# A minibinder against a MerR family regulator

The target is a MerR family transcriptional regulator from Chloroflexus, or possibly one domain of it: MHIRDLARQTGVSPKTIRYYEQIGLLPPPQRAENNYRCYTQADVERLRFIVGARSLDLSLREIAAILAISDHGEAPCTEMINTLDHHITAIDRRIADLQALRGLLIGLRQQGDQNATLWEDCVCALVRDRVSIAERNAGSDRA

The starting design is a 64-residue minibinder: GPSFEERLASILRKAAFFFYIFLIDPEFDDDADEEDKEQNAREFMALMQFFMDELRDAIEEELQ

In silico complex, binder last:
Amino acid sequence: MHIRDLARQTGVSPKTIRYYEQIGLLPPPQRAENNYRCYTQADVERLRFIVGARSLDLSLREIAAILAISDHGEAPCTEMINTLDHHITAIDRRIADLQALRGLLIGLRQQGDQNATLWEDCVCALVRDRVSIAERNAGSDRA
Amino acid sequence: GPSFEERLASILRKAAFFFYIFLIDPEFDDDADEEDKEQNAREFMALMQFFMDELRDAIEEELQ
Repeated sequence: MHIRDLARQTGVSPKTIRYYEQIGLLPPPQRAENNYRCYTQADVERLRFIVGARSLDLSLREIAAILAISDHGEAPCTEMINTLDHHITAIDRRIADLQALRGLLIGLRQQGDQNATLWEDCVCALVRDRVSIAERNAGSDRA
Repeated sequence: GPSFEERLASILRKAAFFFYIFLIDPEFDDDADEEDKEQNAREFMALMQFFMDELRDAIEEELQ
């Protein structure tokens, strides 16, 4: 099938398909005598996997690692599970950070209600004091 | 594993292909309707986010 048939069956643009070929996520296509790219059902299945993995917020690097295992004839189940666990852990850290930020904002809001007419500086000064906490959290391991 | 410089070079080569294909290479532009152009823009933005994330991850791993 031609690149536009592959694009229609997978919902991925021809430009993105070409990009995946250049970075090695898709194998180089065979060329017909007229120099058109020829794709197979294996290319459809591989590209559908890539689309599905991206919908789970997997990076292209992580997807490439999983595909490399499968390309060697191995079952990538362990690598897929490890990748998902890594993402779950990273999400849990983001949730904890957002919950801490939410708690900090609620506290500042309550202090503002108690001192609205007596603040030496506006809410802007209180926000400046919280930047150092955000910078420290941004230095934490994320993945 | 690859050194930080090798990882960075790999990321930048992939970025160069990305920018060439989406912004410079006219292939497929002649047949693109407005829906195709919108899809290209959405996919460009999604892939750009993955580049920024990959670059950030490489820098953070080196600094640890």

The site centres on the target helix that carries Lys15, Thr16, Arg18 and Tyr19, with Ser13 just before it. The target's Arg4, Arg37 and Arg54 add positive charge, and the site extends to Ser59, Leu60 and Arg61. The binder meets this surface with two helices and the loop between them.

All structures and binding effects described here are computed, and none has been measured. Each mutant is made from the best design so far, called the template, and compared with it.

## The loop and helix 2

Q: What does D31P, in the binder's loop, do?

A: Predicted affinity decreases sharply, and the template stays. Asp31 forms a salt bridge with the target's Arg4, whereas the proline mutant cannot be placed reliably on the target. Proline both removes the charge and restricts the backbone, so the cause could be the lost pairing, a distorted loop or both.

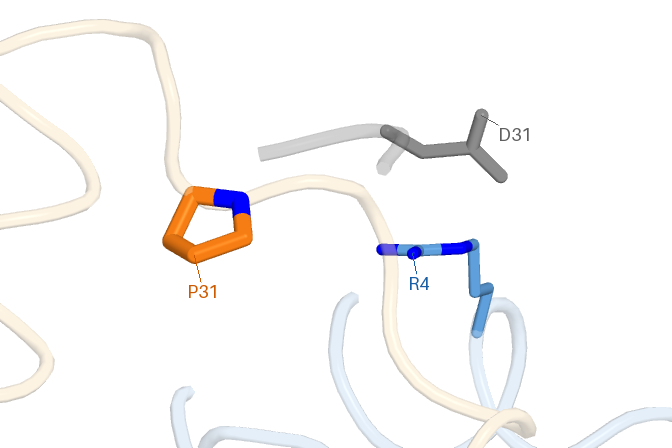
D31P is laid onto the template's pose near the target's Arg4, with the old side chain gray, the new one orange and the target residue blue. Here and below, any dashes link polar atoms that lie close in one sampled model; only those that persist from model to model count as bonds in the text.

Q: How does E43N, on helix 2, compare?

A: This mutant is far inferior by the score and is set aside. Glu43 rests against the target's Ser13 and hydrogen-bonds to its backbone, its side chain and Thr16. With asparagine, the model finds no dependable binding arrangement. The shorter, neutral side chain probably cannot reach and satisfy the same donors.

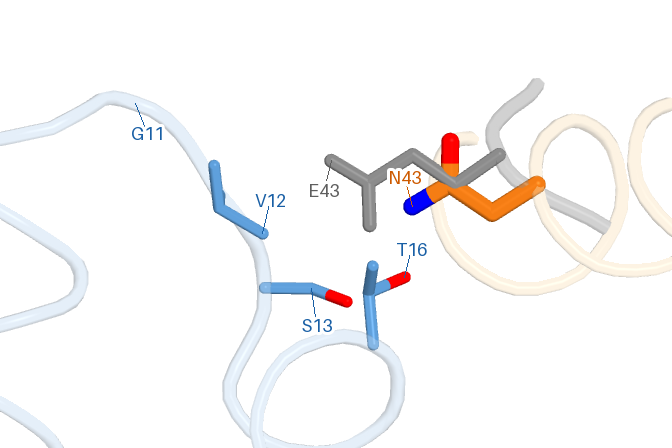
E43N is laid onto the template's pose beside the target's Gly11, Val12, Ser13 and Thr16.

Q: What follows from R56H, further along helix 2?

A: Predicted affinity is about the same, so Arg56 stays. Histidine makes no lasting target contact, which ends the arginine's close approach to the like-charged Arg94. The binder's Phe50 also gains contact with the target's Leu60, but these differences bring no clear benefit.

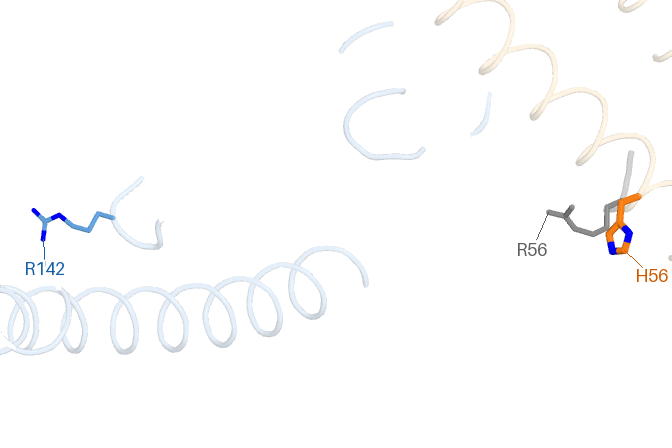
R56H is shown with the target's Arg142.

## The helix faces opposite Tyr19 and Arg54

Q: What happens with I21K on helix 1?

A: The mutant is expected to be a much weaker binder, and Ile21 is retained. Isoleucine nestles among the target's Lys15, Arg18 and Tyr19, while its backbone hydrogen-bonds to Lys15. The mutant's placement is too uncertain to assign contacts, but a positive charge beside Lys15 and Arg18 would plausibly be repelled.

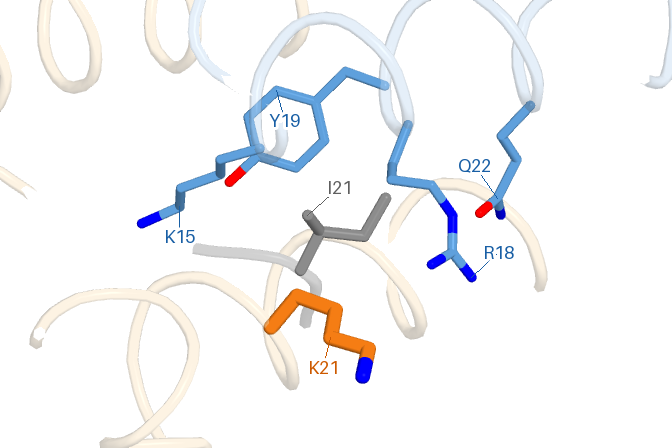
I21K is shown with the target's Lys15, Arg18, Tyr19 and Gln22.

Q: How does F50D, on helix 2, fare?

A: Predicted affinity increases greatly, and this mutant becomes the template. Phe50 lies against the target's Arg54 and Ser59, while Asp50 forms a salt bridge with Arg54. A small acid suits this polar, positive patch, although the gain could also come from removing a poorly fitting ring.

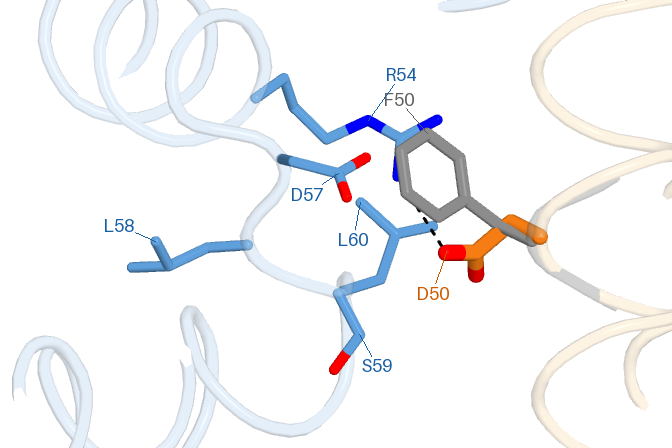
F50D appears beside the target's Arg54 and the stretch from Asp57 to Leu60.

Q: What about F51L, at the next position?

A: It is superior by the score and is carried forward with F50D. Phe51 presses against the target's Tyr19, which Leu51 only grazes. Reduced contact does not itself explain the gain; perhaps the smaller side chain lets neighbouring residues settle more comfortably.

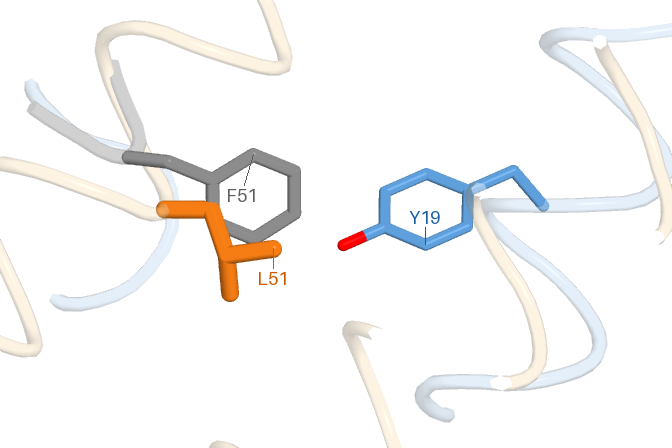
F51L is shown with the target's Tyr19.

Q: What does L47Y do, a turn earlier on helix 2?

A: Predicted affinity decreases steeply, so Leu47 remains. Leucine sits against the target's Thr16 and Tyr19. Tyrosine keeps Thr16 but trades Tyr19 for Tyr20 and Leu60, with a hydrogen bond to Tyr20. The binder's Glu54 also gains a salt bridge to the target's Arg61. These additions apparently cannot offset the bulkier ring or the lost Tyr19 contact.

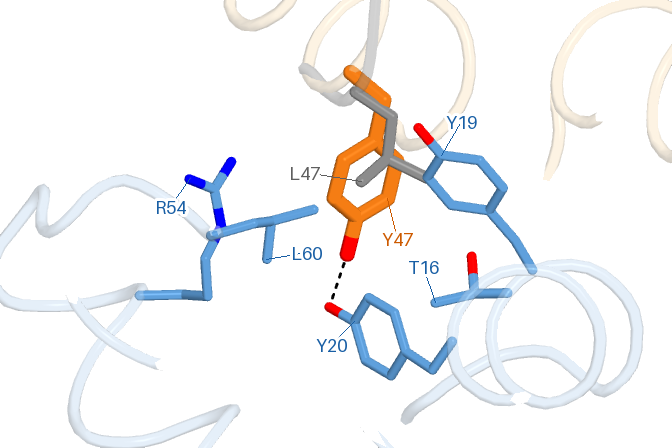
L47Y appears among the target's Thr16, Tyr19, Tyr20, Arg54 and Leu60.

Q: How does I21V, on helix 1, compare?

A: The score is essentially level, and the template keeps Ile21. Valine preserves the backbone hydrogen bond to the target's Lys15 and the packing against Lys15 and Arg18. It loses Tyr19, and the binder's Glu27 loses its backbone hydrogen bond to Lys15. Taken with I21K, this suggests that nonpolar character matters more here than exact size.

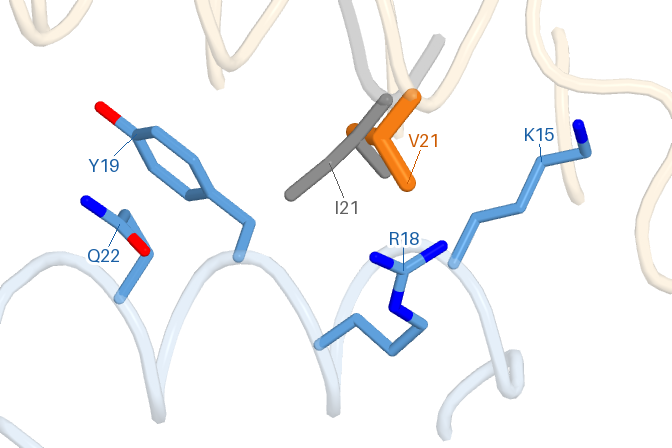
I21V is shown with the target's Lys15, Arg18, Tyr19 and Gln22.

Q: What comes of F18L, also on helix 1?

A: This mutant is expected to be a stronger binder, and the change joins the template. Both side chains contact the target's Tyr19, and the binder's Asp50 now also rests against the target's Ser59. As at position 51, leucine may fit around Tyr19 more easily than a rigid ring does.

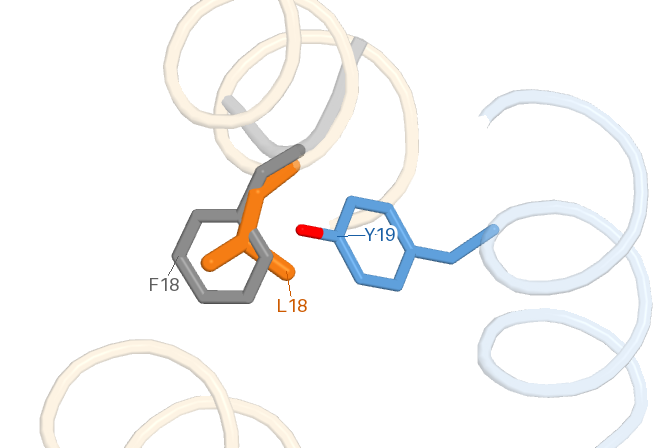
F18L appears next to the target's Tyr19.

## The loop near Arg18 and Arg37

Q: What is the effect of E27R in the binder's loop?

A: It is inferior by the score and is not kept. Glu27 lies along the target's Arg18 and forms salt bridges with Arg18 and Arg37. Arginine keeps the backbone hydrogen bond to Lys15 but brings positive charge close to both, making repulsion a likely cause. Elsewhere, the binder's Glu43 loses its packing with Ser13, and Asp50 loses its Ser59 contact and its hydrogen bond to the Leu60 backbone.

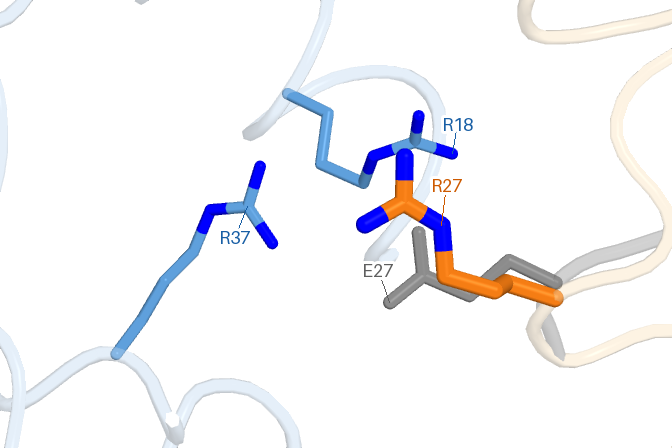
E27R is shown with the target's Arg18 and Arg37.

## Around Tyr19 and Gln22

Q: How does F17I, on helix 1, fare?

A: Predicted affinity holds about steady, and Phe17 stays. Isoleucine covers the target's Tyr19 and Gln22 as phenylalanine does, so this contact does not seem to need an aromatic ring.

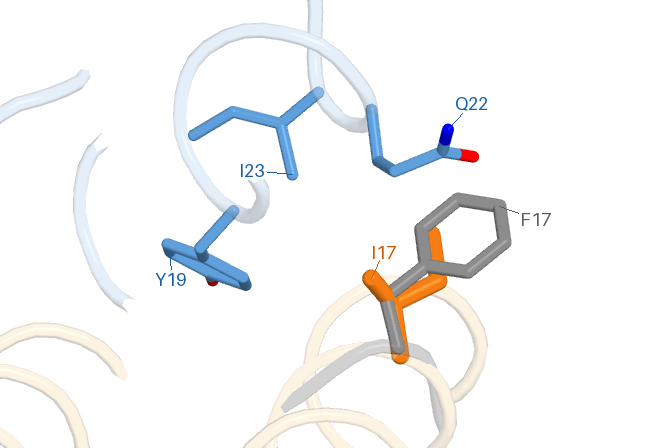
F17I appears beside the target's Tyr19, Gln22 and Ile23.

Q: What does L51I do on helix 2?

A: Mutant and template are comparable by the score, so Leu51 remains. Either isomer only brushes the target's Tyr19, which may be why branching matters little. The binder's Glu43 loses its packing against the target's Ser13 without an evident penalty.

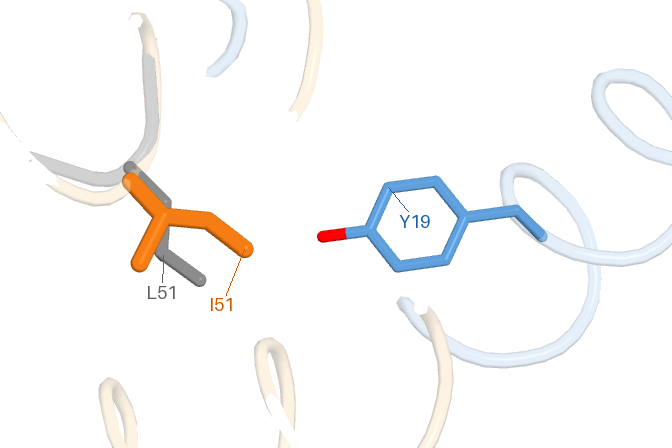
L51I is shown with the target's Tyr19.

Q: What happens with F17N on helix 1?

A: It is expected to bind about as well as the template, which is unchanged. Asparagine still contacts the target's Tyr19 and Gln22. With aromatic, aliphatic and polar side chains faring alike, position 17 appears permissive.

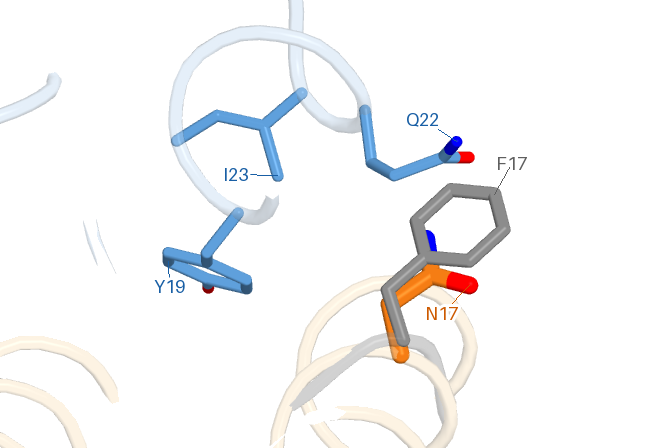
F17N appears beside the target's Tyr19, Gln22 and Ile23.

## Along helix 2

Q: What follows from E60R, near the binder's C-terminus?

A: The score hardly moves, and Glu60 is kept. Neither side chain holds a persistent contact with the target, which probably explains why reversing the charge is tolerated here.

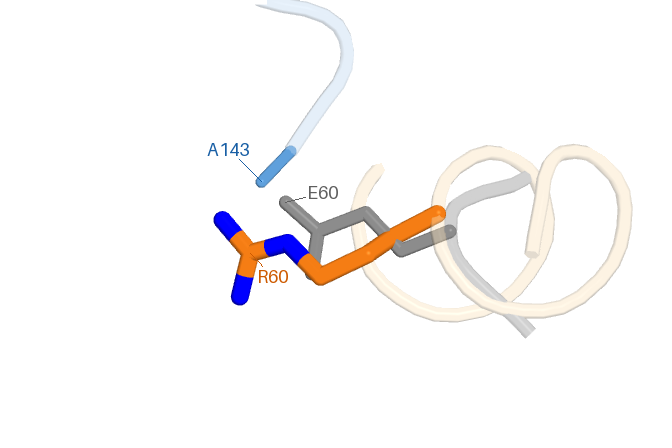
E60R is shown with the target's Ala143.

Q: How does A46D, on the same helix, compare?

A: Predicted affinity is roughly unchanged, so Ala46 stays. Alanine scarcely reaches the target's Arg54, while aspartate forms a salt bridge with it. The binder's Asp50 already pairs with that arginine, so another acid may add little. Asp50 also loses its contact with the target's Ser59.

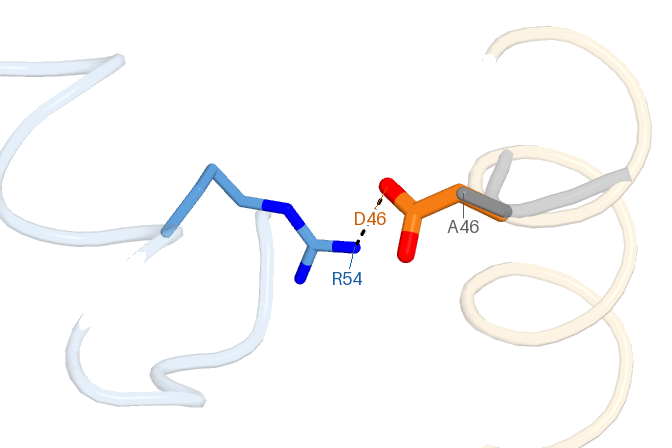
A46D appears next to the target's Arg54.

Q: What does D50L do, one turn further along?

A: It is about equal by the score, and the template retains Asp50. Aspartate pairs with the target's Arg54, touches Ser59 and Leu60, and hydrogen-bonds to the Leu60 backbone. Leucine matches it simply by lying against Arg54 and Leu60. The large gain from F50D may therefore owe more to removing phenylalanine than to adding charge.

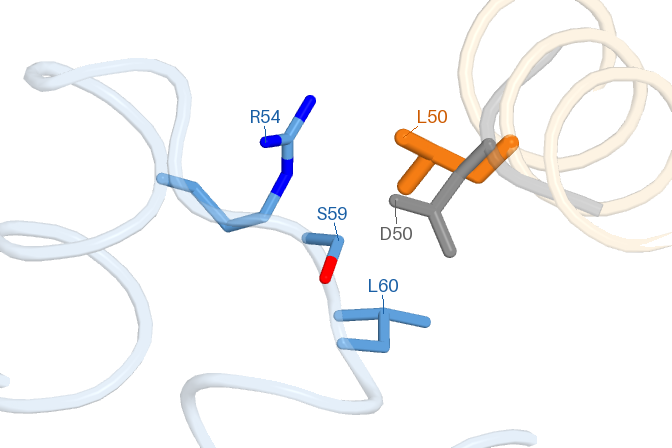
D50L is shown with the target's Arg54, Ser59 and Leu60.

## The whole interface

The best design overall carries F18L/F50D/F51L. It is far superior to the start by the score, and its interface is predicted with confidence.

Its sequence is: GPSFEERLASILRKAAFLFYIFLIDPEFDDDADEEDKEQNAREFMALMQDLMDELRDAIEEELQ

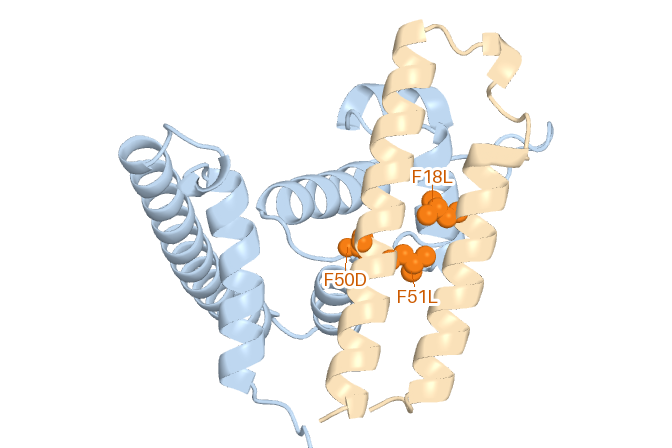
The whole complex shows the target in pale blue and the binder in pale orange, with the side chains of F18L/F50D/F51L as orange spheres.

The predictions favor a binder that combines acidic contacts with a modestly sized nonpolar face. In the loop, Glu27 pairs with the target's Arg18 and Arg37, and Asp31 with Arg4. On helix 2, Glu43 reaches the target's Ser13 and Thr16. The binder's Phe22, Asp25, Phe28 and Asp29 also line the interface, but their importance is untested.

Around the target's Tyr19, the predictions favor aliphatic side chains: leucine at binder positions 18 and 47, isoleucine or valine at 21, and leucine or isoleucine at 51. Position 50 accepts aspartate or leucine, and positions 17, 46, 56 and 60 tolerate the changes tried.

They disfavor positive charge at 21 and 27, proline at 31, asparagine at 43, tyrosine at 47, and phenylalanine at 18, 50 and 51. An added salt bridge or hydrogen bond does not by itself increase predicted affinity, so side-chain size deserves as much attention as charge.